Student: The target is a DUF4375 domain-containing protein from Xanthomonadales.

Target sequence: MSESFYINLEQNLDEIDIMPAGKAMAKMMDRLDEITDEIGVTRLADFIANDGEDMSELVEQEGWDLGGFAATAGGAHWFDASDGLDTVRALAGYIESDPDSIKRAKALLEELKEFEKVLEIAQTNNVRFRLEADY

Starting minibinder: SEREAELRKKAAIAKIFLLKHGSQLPPEDVAFIQRAIDEFAEELLRLVGDPDEVAQFSEFRFKPRQ

This is the structural model for those sequences.
């Protein structure tokens, strides 16, 4: 099964029937994070909220001896929709201007547009969001 | 297979954690987690056989934030 990103909304919104899947986004996350760093917007990875608890479980399962990593991942993290929109729009613009710079450009643009629609609805309703990575 | 799904999950968890927090970790912890991702990806490749299906993990190299 392929990894995917999903948007979690702080409150359910009836305007959203089906939450879009970010499969190409997840596959290309490394390149997208490079682009966001270059442009100066928030990384997609920075919006992910389920990372610390999952890592704690992994460390326990594997018996790893890593110091206070769990302290870096504490707390519930909800983000303003406007911050997500800045990232999604910047990525879309970058890819539209140079589609040969990244694999899966067409799929990425389609996914980014769908994520933009959801985040615009969230922004209009003053609902915060976060990303969930699903494996 | 269940082993394949397990490896994908472990690799993804470690990768996302490193992407998000790696710049705040000691270099030795970063190196340890990177090696773990590489090992998960190597075993995953042996099970899957298709490099394109594993590339997101096998080609991942963490770069600290500026």
């Amino acid at each position: 099964m392929s990894e995917s990103f999903y948007i979690n909304l702080e409150q359910n919104l009836d305007e959203i029937d089906i939450m879009p899947a970010g499969k190409a986004m997840a596959k290309m996350m490394d390149r997208l994070d490079e682009i966001t760093d270059e442009i100066g917007v928030t990384r997609l990875a920075d919006f992910i909220a389920n990372d610390g608890e999952d890592m704690s479980e992994l460390v326990e399962q594997e018996g790893w001896d890593l110091g206070g990593f769990a302290a870096t991942a504490g707390g519930a993290h909800w983000f303003d929709a406007s911050d997500g929109l800045d990232t999604v729009r910047a990525l879309a613009g970058y890819i539209e201007s140079d589609p040969d710079s990244i694999k899966r450009a067409k799929a990425l643009l389609e996914e980014l547009k769908e994520f933009e629609k959801v985040l615009e609805i969230a922004q209009t309703n003053n609902v915060r969001f976060r990303l969930e990575a699903d494996y | 297979s269940e082993r394949e799904a397990e490896l994908r999950k472990k690799a993804a968890i470690a990768k996302i954690f490193l992407l998000k927090h790696g710049s705040q970790l000691p270099p030795e912890d970063v190196a340890f987690i990177q090696r773990a991702i590489d090992e998960f990806a190597e075993e995953l490749l042996r099970l899957v056989g298709d490099p394109d299906e594993v590339a997101q993990f096998s080609e991942f190299r963490f770069k600290p934030r500026q």

Tutor: All the structures and binding changes here come from a computational model, not from measurements.

Student: What does swapping binder serine 23 to aspartate do to binding?

Tutor: Predicted binding is essentially unaltered. Position 23 lies in the binder's first helix, and neither side chain makes a lasting contact with the target, so the new charge has no evident partner. The starting design remains the parent, the design each new variant is built on and compared with.

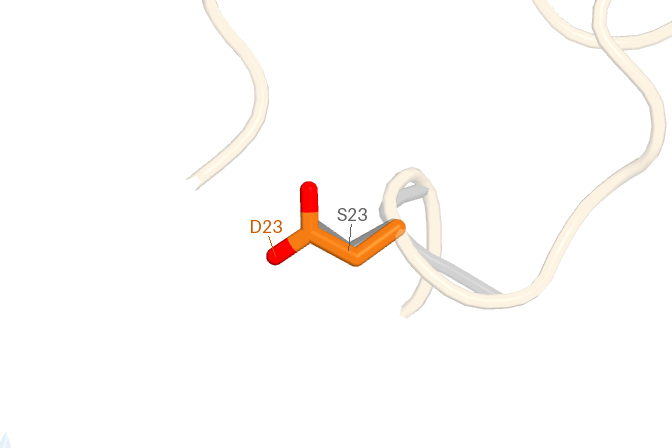
Binder serine 23 to aspartate, with the old side chain gray and the new one orange; target residues, blue elsewhere, are too distant to appear. Throughout, dashed lines are the polar contacts of just the one model drawn; the text goes by what most predictions agree on, which may be fewer bonds.

Student: Does the alanine 12 to serine variant bind more tightly or more loosely than the parent?

Tutor: Neither; it is predicted to bind about as well. In the first helix, Ala12 rests against target Tyr135. Serine keeps that contact and adds a hydrogen bond to target Glu3, which may only replace bonds to water. The swap is not kept.

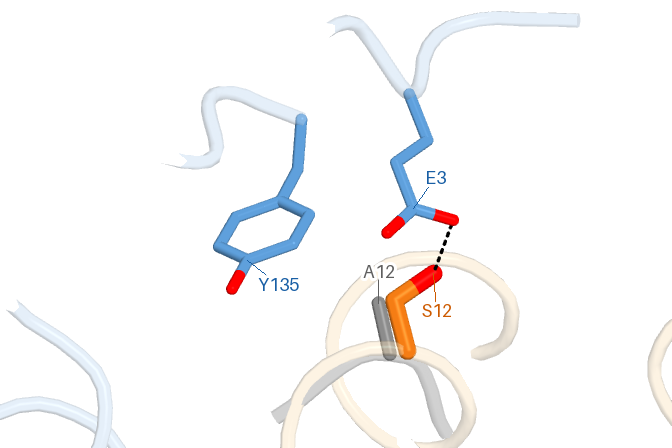
Binder alanine 12 to serine, beside target Glu3 and Tyr135.

Student: Does the phenylalanine 17 to isoleucine variant lose affinity?

Tutor: Yes, predicted affinity is lost. Both side chains reach from the first helix to target Met55 and Phe69, but the smaller, branched isoleucine may fit them less well than a flat ring. Binder Lys15 also switches its salt bridge from target Asp30 to Glu3. Phe17 stays.

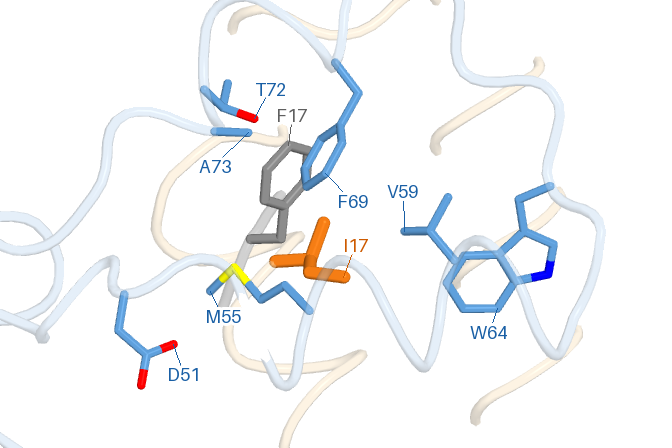
Binder phenylalanine 17 to isoleucine, with target residues including Met55, Trp64 and Phe69.

Student: Does alanine 36 to glutamate improve binding?

Tutor: No, computed binding stays about the same. Either residue in this second-helix position touches target Trp64. Glutamate brings its negative charge near target Glu62, and binder Lys63 loses its salt bridge to target Glu34, yet the design tolerates both. The parent is unchanged.

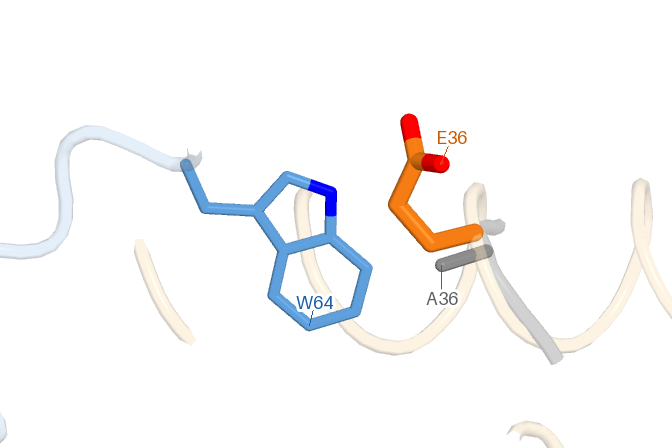
Binder alanine 36 to glutamate, next to target Trp64.

Student: Does phenylalanine 32 to leucine reduce binding?

Tutor: No, modelled binding holds. Phe32, in the binder's second helix, lies against target Trp64 and Leu66. Leucine keeps only the Trp64 contact, suggesting that a smaller hydrophobic side chain can suffice. With no clear gain, the parent keeps phenylalanine.

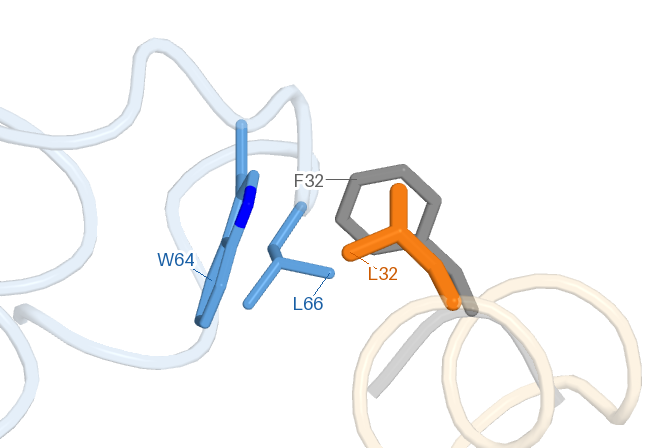
Binder phenylalanine 32 to leucine, beside target Trp64 and Leu66.

Student: Does isoleucine 33 to arginine make this a weaker binder?

Tutor: Yes, a far weaker one in the prediction. Ile33 sits in the second helix against target Met55 and Leu66. The variant cannot be placed reliably on the target, so its contacts are unknown. A long, charged side chain probably suits that greasy patch poorly. Ile33 stays.

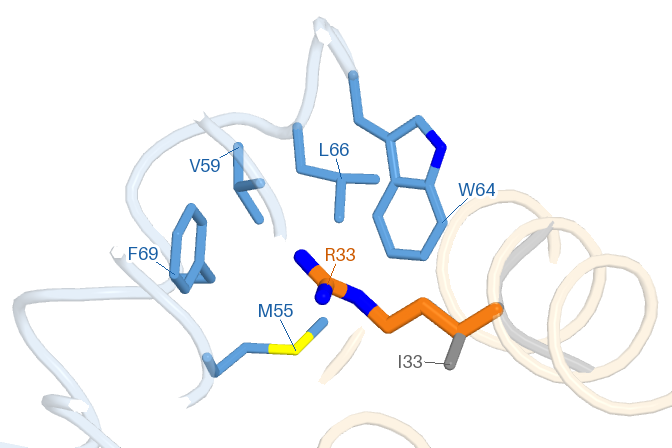
Binder isoleucine 33 to arginine, overlaid on the parent's pose near target Met55, Trp64 and Leu66.

Student: What is the effect of alanine 14 to arginine?

Tutor: Reduced binding is predicted. Ala14, in the first helix, only grazes target Met55 and Leu58. Arginine reaches target Trp64, but binder Lys10 stops packing against target Leu58 and Glu62, and binder Phe32 loses target Leu66. The added bulk seems to disturb its neighbours, and the swap is dropped.

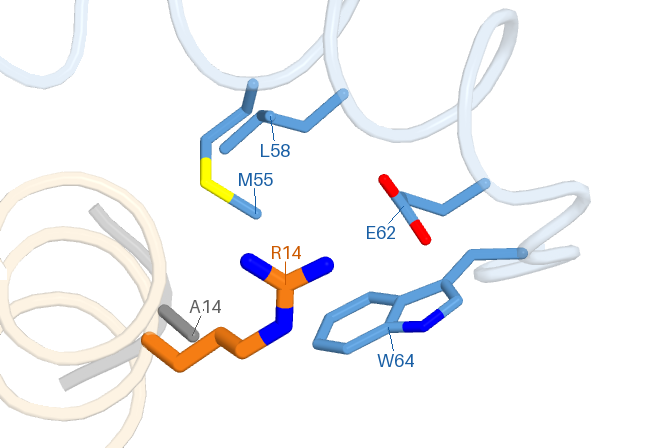
Binder alanine 14 to arginine, among target Met55, Leu58, Glu62 and Trp64.

Student: Is binding tighter or looser with phenylalanine 32 to tyrosine?

Tutor: Looser, according to the model. The ring still meets target Trp64 and Leu66, so the contacts don't explain the loss. Since leucine is tolerated, one possibility is that tyrosine's polar hydroxyl is unwelcome in these hydrophobic surroundings. Phenylalanine remains.

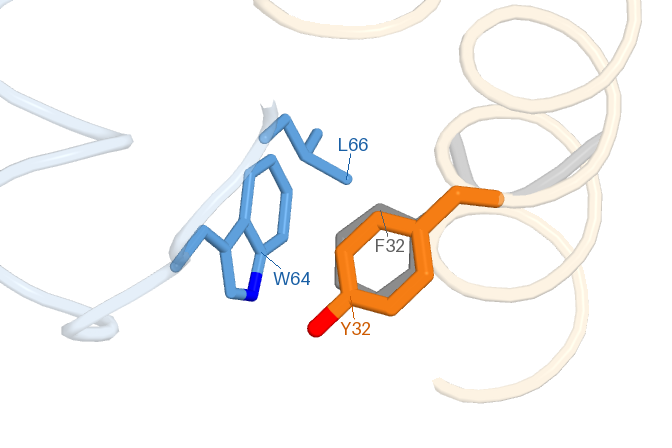
Binder phenylalanine 32 to tyrosine, with target Trp64 and Leu66.

Student: Does aspartate 29 to asparagine cost any affinity?

Tutor: No, predicted affinity is preserved. Both residues lean on target Leu66 from the second helix, and asparagine's amide adds a hydrogen bond to that leucine's backbone. Neither the charge nor the extra bond appears decisive, so the parent stands.

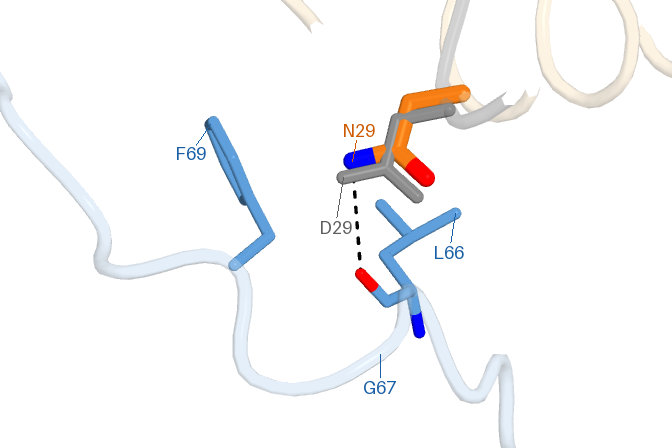
Binder aspartate 29 to asparagine, near target Leu66, Gly67 and Phe69.

Student: Does phenylalanine 32 to glycine make it bind better?

Tutor: No, it is expected to bind worse. Glycine has no side chain to cover target Trp64 and Leu66, and binder Phe40 loses its hold on Trp64 too. Glycine may also loosen the helix. Together, the swaps here suggest a need for a sizeable, nonpolar side chain. Phe32 is retained.

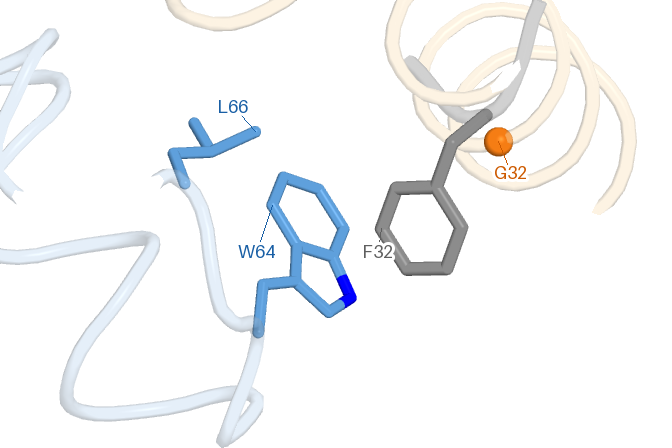
Binder phenylalanine 32 to glycine, opposite target Trp64 and Leu66.

Student: Does leucine 19 to tryptophan reduce binding?

Tutor: No, it increases predicted binding. In the first helix, Leu19 touches target Met29 and makes a backbone hydrogen bond to target Arg43. Tryptophan spreads across target Met29, Asp30 and Asp33, and hydrogen-bonds to Asp33. Its broad ring with an NH donor plausibly suits a spot where hydrophobic and acidic surfaces meet. This variant becomes the parent.

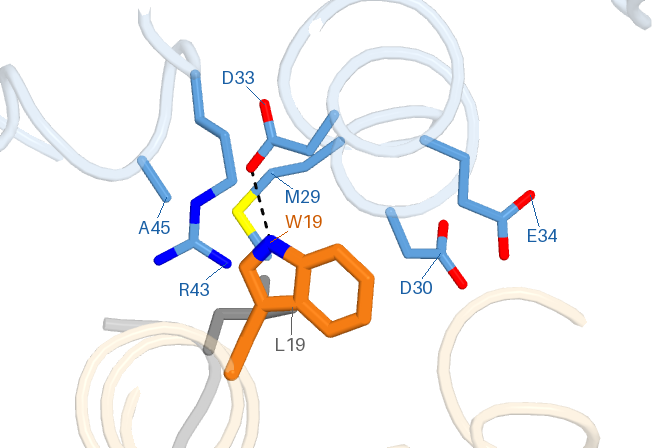
Binder leucine 19 to tryptophan, with target residues including Met29, Asp30, Asp33 and Arg43.

Student: Is the leucine 25 to arginine variant a weaker binder?

Tutor: Yes, it is computed to be weaker. This loop position touches target Phe69 either way, but packing is lost between binder Ile16 and target Met29, and between binder Lys20 and target Asp51. Leucine may help seat the first helix, and it stays.

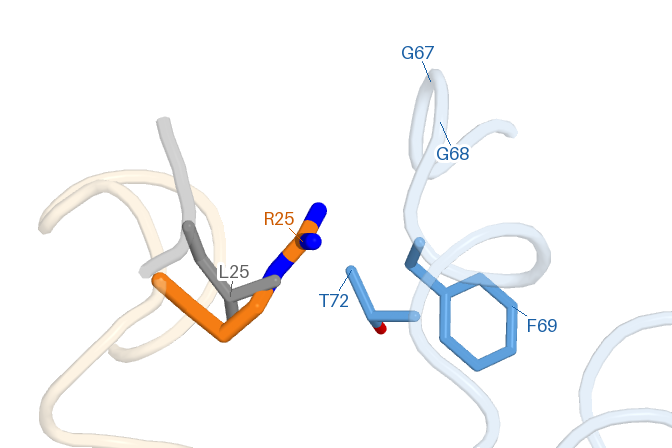
Binder leucine 25 to arginine, near target Gly67, Gly68, Phe69 and Thr72.

Student: How does isoleucine 16 to leucine affect binding?

Tutor: Enhanced binding is predicted. Leucine keeps this first-helix position's contacts with target Met29 and Ile48 and also reaches target Asp51, while binder Lys20 gains a backbone hydrogen bond to target Arg43. The two side chains are the same size, so branching farther from the backbone probably improves the fit. Leu16 joins Trp19 in the parent.

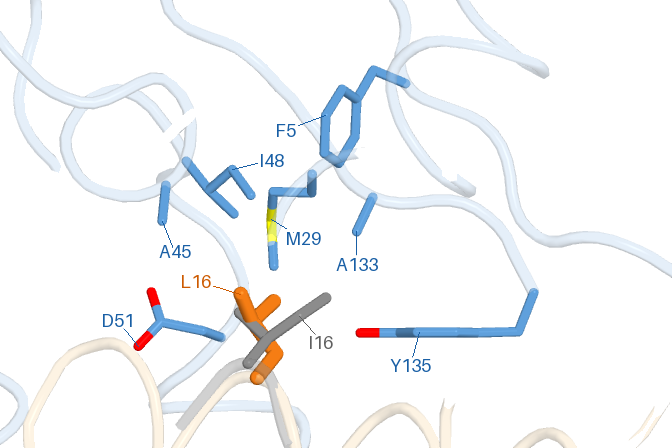
Binder isoleucine 16 to leucine, among target residues including Met29, Ile48 and Asp51.

Student: On this parent, does alanine 12 to serine tighten or loosen binding?

Tutor: Neither; modelled binding is again about equal. Serine preserves the contact with target Tyr135, this time hydrogen-bonding to the backbone of target Met1. An extra bond again brings no clear benefit, and alanine stays.

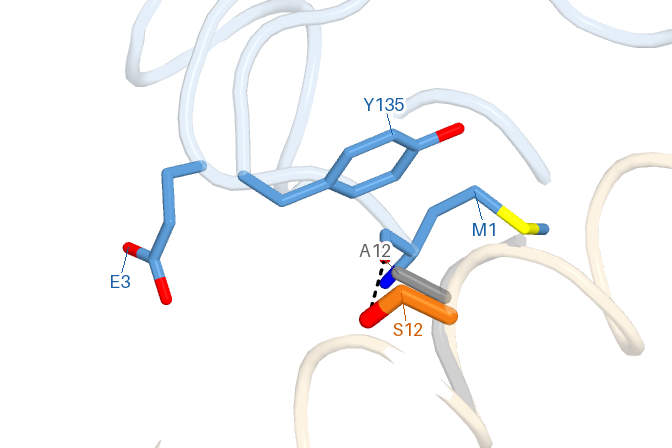
Binder alanine 12 to serine, with target Met1, Glu3 and Tyr135.

Student: Does the histidine 21 to asparagine variant lose affinity?

Tutor: No, it gains predicted affinity. His21, in the first helix, hydrogen-bonds to target Asp51 and touches target Ala73; asparagine keeps only the bond. Meanwhile, binder Phe17 gains contact with target Gly52, and binder Phe40 with target Leu58. The smaller residue may let both helices settle closer. Asn21 is carried forward.

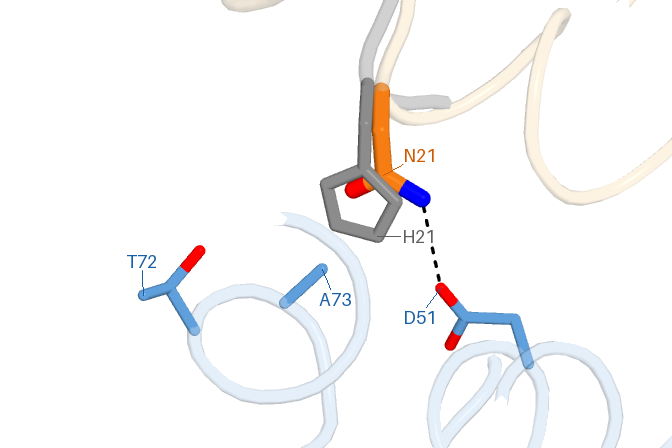
Binder histidine 21 to asparagine, beside target Asp51, Thr72 and Ala73.

Student: Does alanine 12 to tryptophan improve binding?

Tutor: No, predicted binding is far worse. Alanine fits against target Met1 and Tyr135. Tryptophan touches target Glu3, Phe5, Ala26 and Tyr135, but binder Phe40 loses target Leu58. Given that serine is tolerated, the large ring probably wedges into too small a space. The parent keeps alanine.

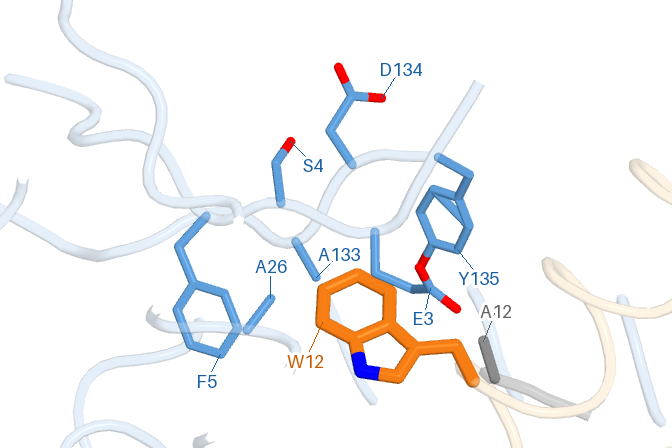
Binder alanine 12 to tryptophan, among target residues including Glu3, Phe5, Ala26 and Tyr135.

Student: Does lysine 15 to isoleucine reduce binding?

Tutor: Yes, it sharply reduces predicted binding. Lys15 forms a salt bridge from the first helix to target Asp30, which isoleucine cannot do. That loss is a plausible cause, though the variant yields no trustworthy bound structure to confirm it. Lysine stays.

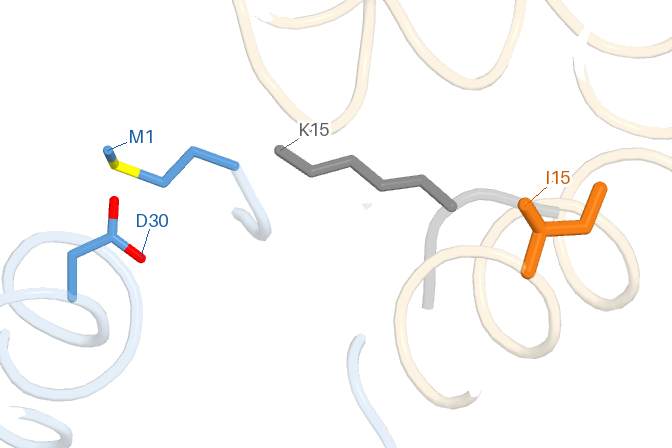
Binder lysine 15 to isoleucine, near target Met1 and Asp30.

Student: Which design comes out best overall?

Tutor: The one combining leucine 19 to tryptophan, isoleucine 16 to leucine and histidine 21 to asparagine. It is predicted to bind far better than the start, with a confidently modelled interface.

Its sequence: SEREAELRKKAAIAKLFLWKNGSQLPPEDVAFIQRAIDEFAEELLRLVGDPDEVAQFSEFRFKPRQ

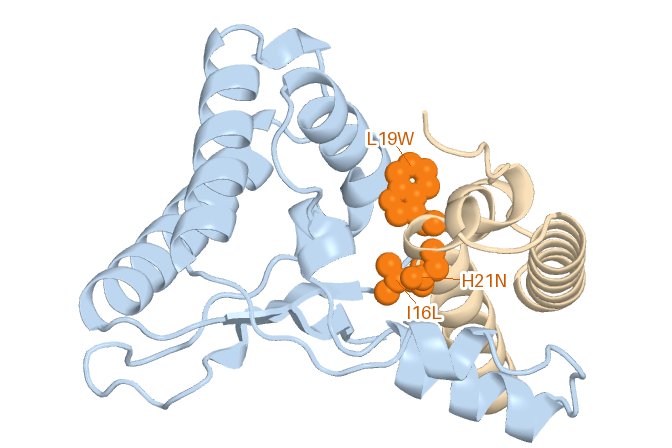
The final complex, with the target pale blue, the binder pale orange and the changed binder side chains Leu16, Trp19 and Asn21 as orange spheres.

Student: What does this target want from a binder?

Tutor: The predictions favor well-fitted hydrophobic side chains flanked by partners for the target's acidic residues. On the binder's first helix, that means Ile13 against target Met55, Leu58 and Tyr135, leucine at 16 against target Met29 and Ile48, and phenylalanine at 17 against target Met55 and Phe69. Tryptophan at 19 combines packing with a hydrogen bond to target Asp33. Binder Lys10, Lys15 and Lys20 pair with target Glu62, Asp30 and Asp51 respectively, and a compact asparagine at 21 also bonds to Asp51.

On the second helix, binder Phe32, Ile33 and Phe40 cover the patch around target Trp64 and Leu66, with leucine an acceptable alternative at 32.

The predictions also favor keeping binder positions 12 and 14 small, and avoiding arginine at 25 or 33, isoleucine at 15 or 17, and tyrosine or glycine at 32.